Scientist: The target is a CdiI immunity protein domain-containing protein from Pseudomonas, possibly just one domain of it, and the binder is a nanobody.

Target sequence: MNKDYPKLQQFLSGYFNQDWVDEYSNADEVIANYLSEAPAETIELTKLELAKLIFANLPEPQLQNLLFLEIGCGYYYPHKWPSGTLWLNHIFRKLDKHSPNITK

Starting nanobody: DVQLQESGGGLVQAGGSLRLSCAASGSGAFDYSAGWWRQAPGKEREFVARIDNRGNTKLADSVKGRFTISIDSAENTLALQMNRLKPEDTAVYYCFAFVDIFYWGQGTQVTVSS

Modelled complex:
């Protein structure tokens, strides 16, 4: 398990596993399923870890090494996204628009 | 493009208070999620506080009860009130705004002497 991003790793490696294309039509469906299944507090921790990673501002090669090799994300985002940072911002936007009830 | 500028940092003795401000270029930057992160020397950046577009706040456990985050609508600024400061609060404090992507300020130094 990645020590710096454990909740993000559980999301990315678990939901974007090696067989995800057998279950989902596109990456946004995977994100939607995660939102439907994960507890609200888990989603909030994932959002904080996403922000932390985005704020680290890693060069693209280092970000890809982290996401693909260390975290084990099975979605090859470069097919659709110009950079990992833009894809991570997209994920954050999807999670942030989901308003969990526990923050009331 | 959103540009953010922090102010209000400085040197303060333990137990003291500081108020940080974050000004944004253009209106509407704080109509969405906004907040503060910090980085102490030799440490990872850490979350401090955020406020959403409904006014709900979340603070890191290490600052709960001591720090307050708010938006000043009259001044169009994001603020962080820091009370009962401790030496471990020494860090560069960065404001952020999330509109469609994250925008970050350049940071302001807070130093708490014992």
């Amino acid at each position: 398990m990645n020590k710096d991003y454990p909740k993000l790793q559980q999301f990315l490696s678990g939901y974007f596993n090696q067989d995800w294309v057998d279950e989902y039509s596109n990456a946004d469906e995977v994100i939607a399923n995660y939102l439907s299944e994960a507890p609200a507090e888990t989603i909030e921790l994932t959002k904080l870890e996403l922000a932390k990673l985005i704020f680290a501002n890693l060069p693209e090669p280092q970000l890809q090494n982290l996401l693909f090799l260390e975290i084990g994300c099975g979605y090859y985002y470069p097919h659709k996204w110009p950079s990992g940072t833009l894809w991570l911002n997209h994920i954050f936007r999807k999670l942030d628009k989901h308003s969990p009830n526990i923050t009331k | 493009d959103v540009q953010l500028q922090e102010s209000g940092g400085g040197l303060v003795q333990a137990g003291g208070s500081l108020r940080l401000s974050c000004a944004a270029s253009g209106s509407g930057a704080f109509d969405y999620s906004a907040g503060w992160w910090r980085q102490a020397p030799g440490k990872e950046r850490e979350f401090v506080a955020r406020i959403d577009n409904r006014g709900n706040t979340k603070l890191a456990d290490s600052v709960k009860g001591r720090f307050t985050i708010s938006i000043d609508s009259a001044e169009n600024t994001l603020a962080l009130q820091m009370n009962r400061l401790k030496p471990e609060d020494t860090a560069v404090y960065y404001c952020f705004a999330f509109v469609d992507i994250f925008y970050w300020g350049q940071g302001t130094q807070v130093t708490v002497s014992s």

Where is the site?

Colleague: It is mostly helical, covering target residues 44 to 56 and 89 to 97, with D4 in a loop. Its hydrophobic residues, L48, A51, I54, F55 and F92, lie among charged and polar ones. Numbering is sequential along each chain, with no antibody scheme. All structures and effects on binding here are computed, so they are plausible estimates and not measurements.

Scientist: How does the starting nanobody sit there?

Colleague: Its framework residues W37, R45, Y94 and W104 gather around target F55, while its F47 rests on target L48. Binder E44 and R50 form salt bridges with target K52 and E44, respectively. CDR3 contributes F98, I101 and F102, and CDR1 contributes S33.

Scientist: What about changing the binder's R to S at position 54, in CDR2, with F to G at position 102, in CDR3?

Colleague: The pair is predicted to be strongly deleterious, and no reliable binding pose emerges. R54 only grazes target S99, whereas F102 packs against target A51, I54 and F92 and makes a backbone hydrogen bond to N89. Losing that ring is the likelier cause, but the substitutions are not separated.

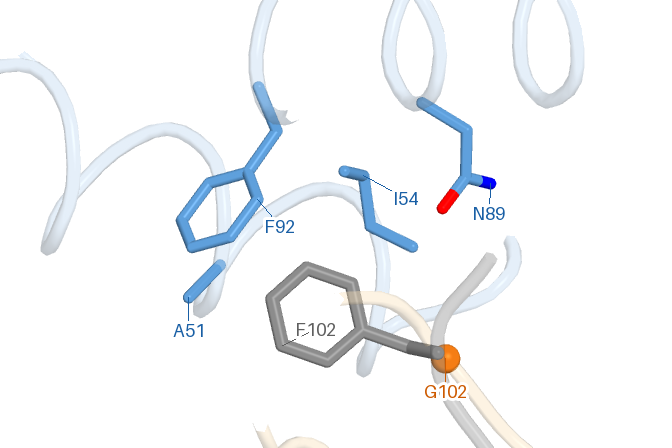
F to G at position 102 near target A51, I54, N89 and F92, with the old side chain gray, the new residue orange and the target blue. The close-ups each come from a single predicted structure, whose polar contacts are dashed; the description keeps to bonds found in a majority of the models.

Scientist: And F to I at position 98, also in CDR3?

Colleague: That is expected to reduce affinity sharply. F98 lies against target F92 and R93, and with isoleucine the nanobody has no dependable placement. A shorter, branched side chain probably cannot replace the ring's broad face.

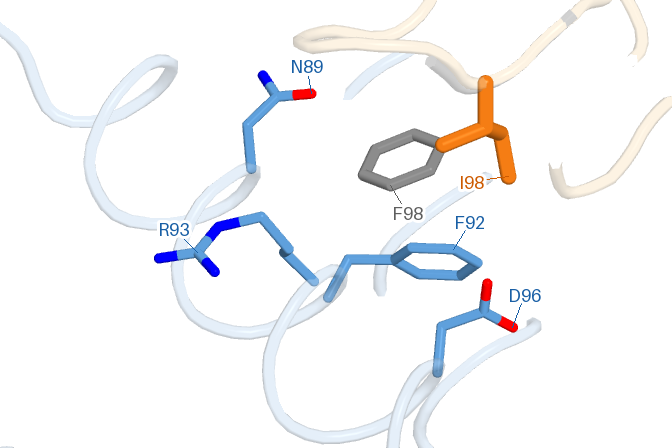
F to I at position 98, overlaid on the earlier pose, near target N89, F92, R93 and D96.

Scientist: What about F to H at position 98 with F to Y at position 102?

Colleague: Together they are predicted to be very harmful, leaving the pose uncertain. Both positions keep a ring, but each becomes more polar, which may suit their shared neighbour, target F92, poorly. Either could be responsible.

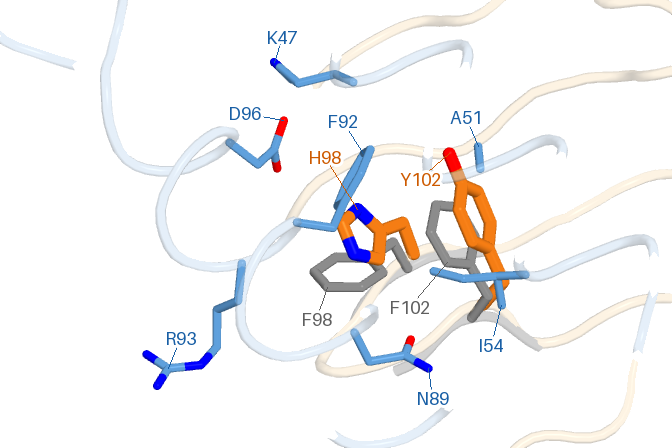
F to H at position 98 and F to Y at position 102, overlaid on the earlier pose, near target K47, A51, I54, N89, F92, R93 and D96.

Scientist: How does F to Y at position 98 fare alone?

Colleague: A large loss of affinity is expected. Tyrosine adds only a hydroxyl to the ring beside target F92 and R93, yet no trustworthy pose remains. That group may be hard to fit or costly to take out of water.

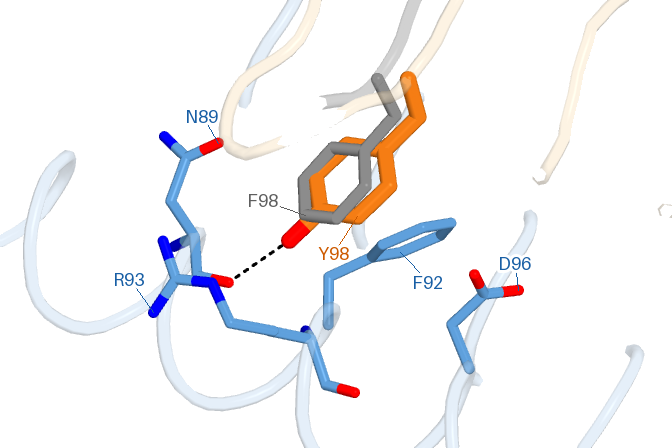
F to Y at position 98 near target N89, F92, R93 and D96.

Scientist: And F to I at position 98 combined with F to Y at position 102?

Colleague: This is predicted to be highly deleterious. Both rings that meet target F92 are altered, and the complex is unresolved. Isoleucine does that by itself, so we learn little about the tyrosine.

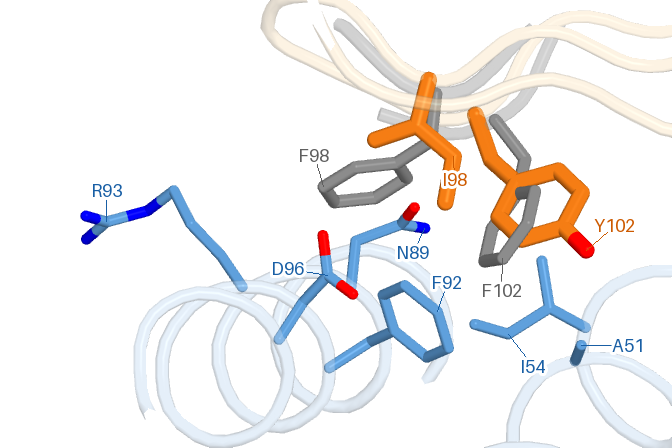
F to I at position 98 and F to Y at position 102, overlaid on the earlier pose, near target A51, I54, N89, F92, R93 and D96.

Scientist: What does I to D at position 101, in CDR3, do?

Colleague: It is expected to reduce affinity greatly. I101 packs against target N89, while the aspartate variant finds no convincing pose. Although asparagine is polar, covering it with a charged group plausibly costs hydration and gives up nonpolar contact.

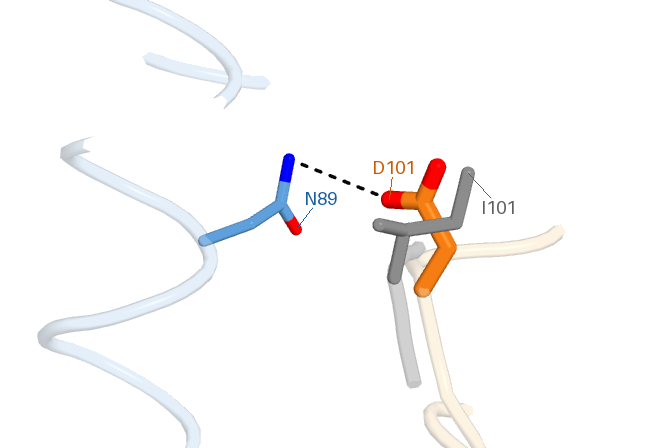
I to D at position 101 near target N89.

Scientist: What about S to L at position 33, in CDR1?

Colleague: It is predicted to be strongly beneficial, and this variant replaces the start as the running best. Serine's hydrogen bond to target D96 gives way to leucine packing against target F92 and K104. Binder Y32 now rests on D96 and hydrogen bonds to it, and binder W37 gains contact with target L48. The likely advantage is more hydrophobic cover for F92 while D96 keeps a partner.

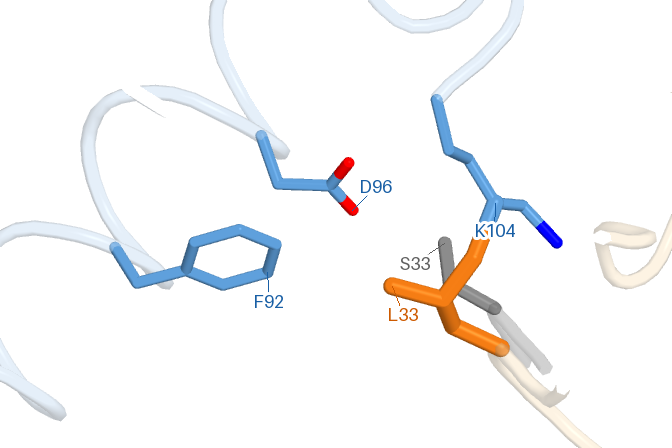
S to L at position 33 near target F92, D96 and K104.

Scientist: On that background, what about D to R at position 52, in CDR2?

Colleague: Affinity is expected to be enhanced, so arginine joins L33 in the running best. The aspartate has no persistent target contact, whereas arginine forms a salt bridge with target D96. That apparently outweighs its closeness to the positive target K47 and the loss of the bridge between binder R50 and target E44.

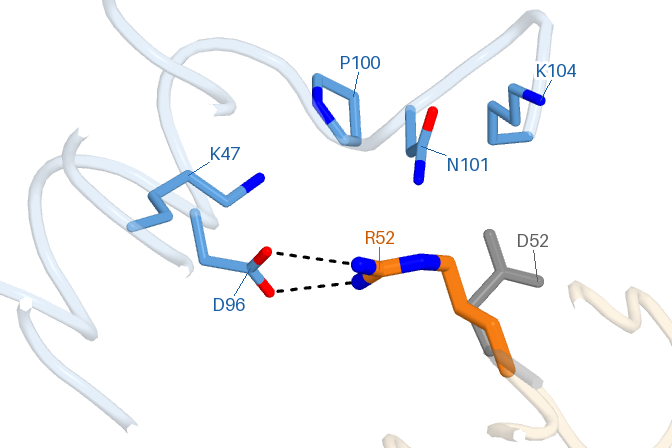
D to R at position 52 near target K47, D96, P100, N101 and K104.

Scientist: With those two in place, how does F to Y at position 98 do?

Colleague: It is still predicted to be very harmful. This time there is a pose, with tyrosine retaining the packing on target F92 and R93 and adding a hydrogen bond to the backbone of N89. The contacts do not explain the loss, but they show that an extra hydrogen bond need not be an improvement.

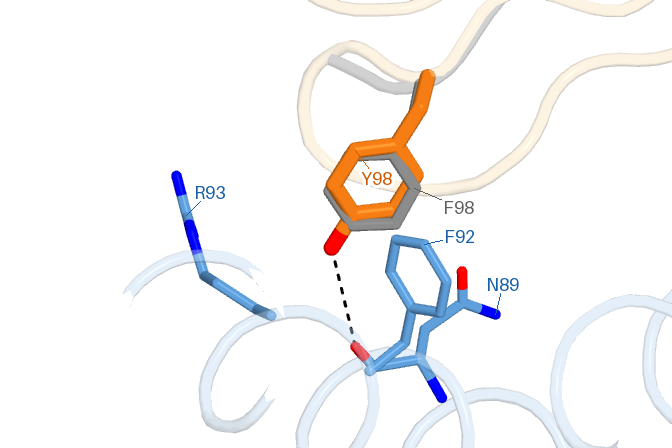
F to Y at position 98 near target N89, F92 and R93.

Scientist: And N to W at position 56, in CDR2?

Colleague: That is predicted to be neutral, so the running best is unchanged. Asparagine just brushes target K104, and tryptophan makes no lasting contact. Its bulk presumably has nothing to settle against.

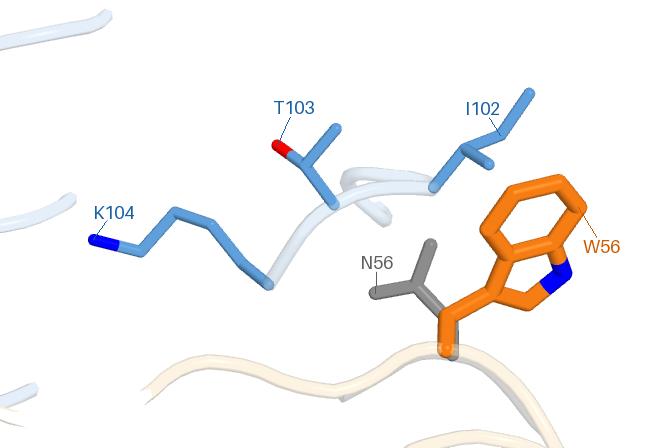
N to W at position 56 near target I102, T103 and K104.

Scientist: What about F to W at position 102?

Colleague: Here affinity is expected to drop substantially. Tryptophan meets the same target residues, A51, I54 and F92, and keeps the backbone hydrogen bond to N89. No lost contact accounts for the result, though the larger ring may fit the space less well.

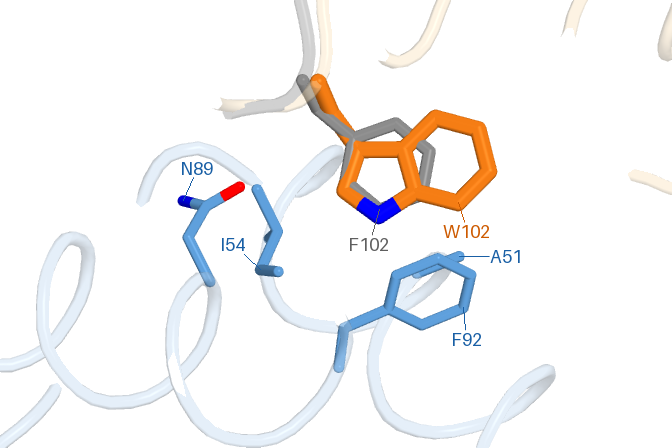
F to W at position 102 near target A51, I54, N89 and F92.

Scientist: What happens with N to S at position 56 plus V to P at position 99, in CDR3?

Colleague: The combination is predicted to be helpful, and both substitutions enter the running best. The faint contact of N56 with target K104 disappears, and neither serine, proline nor the original valine engages the target steadily. Proline might stiffen the loop beside binder F98, but the contacts offer no explanation, and neither substitution can take the credit alone.

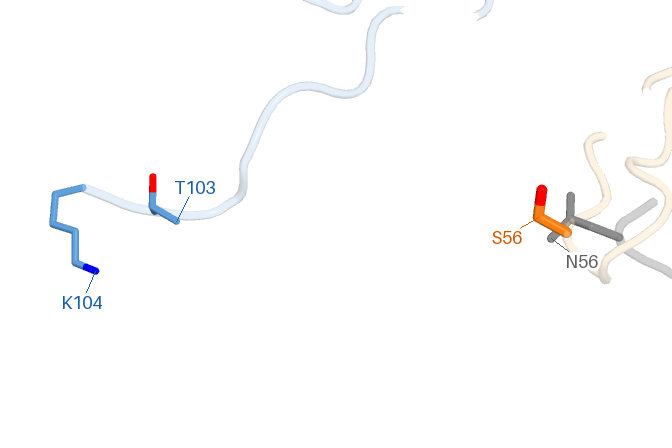
N to S at position 56 near target T103 and K104.

Scientist: And F to E at position 102?

Colleague: It is predicted to be severely deleterious, with no credible pose. Glutamate would put a charge where the ring meets target A51, I54 and F92, which offer nothing to balance it.

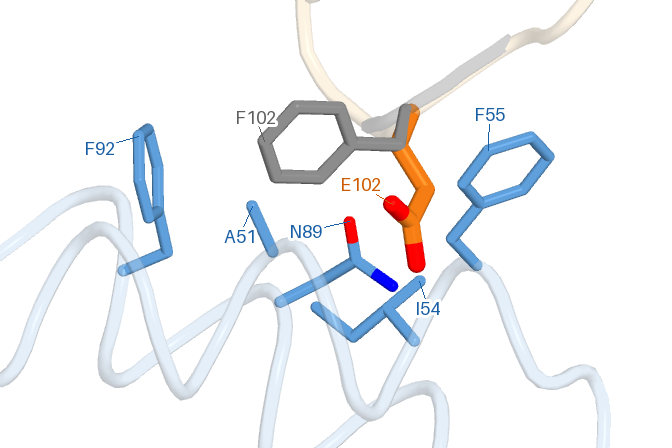
F to E at position 102, overlaid on the earlier pose, near target A51, I54, F55, N89 and F92.

Scientist: What about F to Y at position 102 by itself?

Colleague: That is expected to reduce affinity, though less drastically. Tyrosine preserves the packing on target A51, I54 and F92 and the backbone bond to N89, and binder W37 gains contact with target F55. Those contacts do not reveal the cost. Since tryptophan and glutamate also lose, I infer a nonpolar space that suits phenylalanine closely.

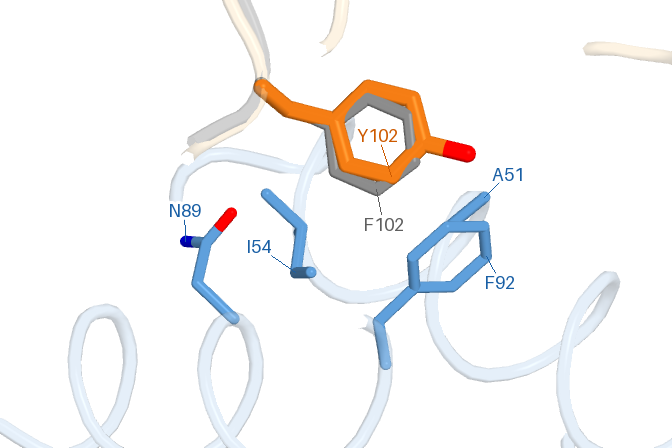
F to Y at position 102 near target A51, I54, N89 and F92.

Scientist: How about L to K at position 33?

Colleague: The substitution is predicted to be very harmful. Lysine trades leucine's packing on target F92 for a salt bridge with D96 and lies near the like-charged target K47. Binder R52 shifts away from K47, and binder F47 loses target L48. With R52 already pairing with D96, another positive charge probably cannot repay the lost hydrophobic contact.

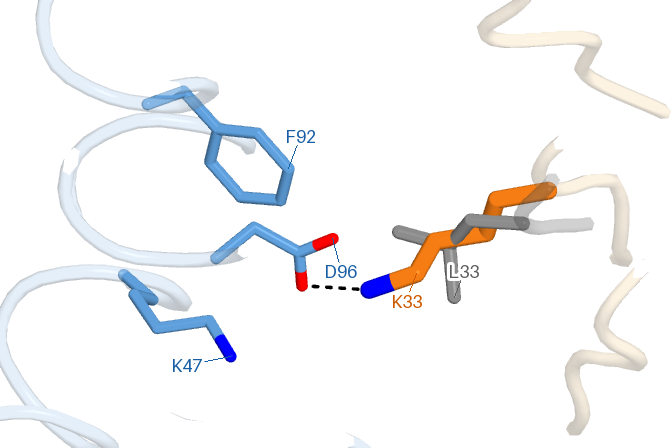
L to K at position 33 near target K47, F92 and D96.

Scientist: What about F to L at position 98 with I to L at position 101?

Colleague: This variant is expected to reduce affinity. Binder L98 keeps target F92 but loses R93, while L101 touches target L86 as well as N89. Binder W37 and W104 also gain target F55 and N57, respectively. The missing ring may outweigh those gains, though neither leucine is tested alone.

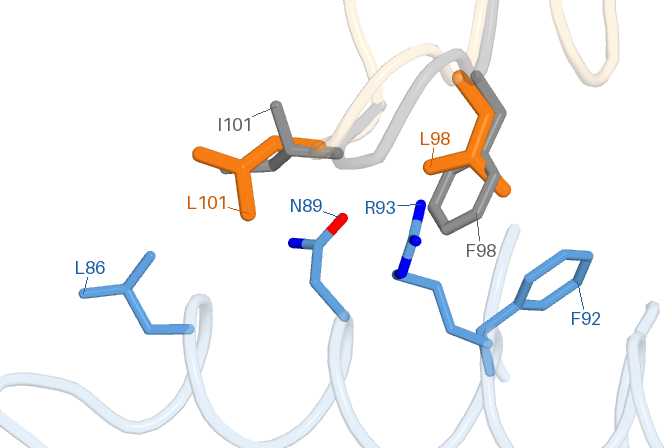
F to L at position 98 and I to L at position 101 near target L86, N89, F92 and R93.

Scientist: And F to L at position 98 with I to P at position 101?

Colleague: That pair is predicted to be strongly deleterious. L98 again misses target R93, and proline keeps the contact with N89. Binder W37, F96 and F102 gain target F55, but Y94 loses it, and F102 leaves target A51. Only position 101 differs from the previous variant, so proline appears to add to the harm, perhaps by reshaping the backbone beside F102.

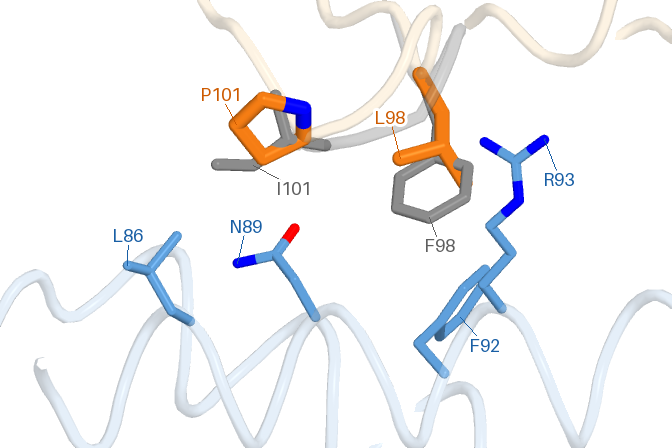
F to L at position 98 and I to P at position 101 near target L86, N89, F92 and R93.

Scientist: Which design is best overall?

Colleague: The one carrying S to L at position 33, D to R at position 52, N to S at position 56 and V to P at position 99. It is expected to bind much more strongly than the start, and its modelled interface is confident.

Final nanobody: DVQLQESGGGLVQAGGSLRLSCAASGSGAFDYLAGWWRQAPGKEREFVARIRNRGSTKLADSVKGRFTISIDSAENTLALQMNRLKPEDTAVYYCFAFPDIFYWGQGTQVTVSS

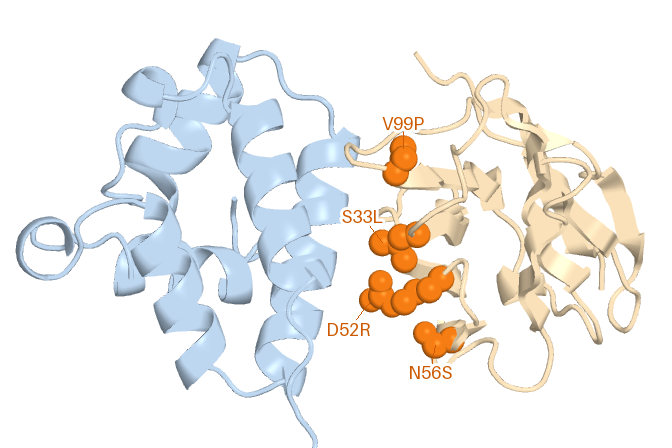
The whole final complex, with the target pale blue, the binder pale orange and side chains that differ from the start as orange spheres.

Scientist: So what does this target want from a binder?

Colleague: The predictions favor hydrophobic cover for target F92, supplied by binder L33, F98 and F102. Phenylalanine is preferred at both CDR3 positions, where F98 also meets target R93 and F102 meets A51 and I54. Binder I101 suits target N89, and target D96 is served by binder Y32 and R52. Serine at position 56 and proline at position 99 are favored as a pair.

The framework provides the rest, though no variant tests it. Binder W37 and F47 cover target L48, binder R45, Y94 and W104 surround target F55, and binder E44 pairs with target K52.

The predictions argue against replacing either CDR3 phenylalanine, even with another aromatic, against aspartate or proline at position 101, and against trading the packing at position 33 for a salt bridge.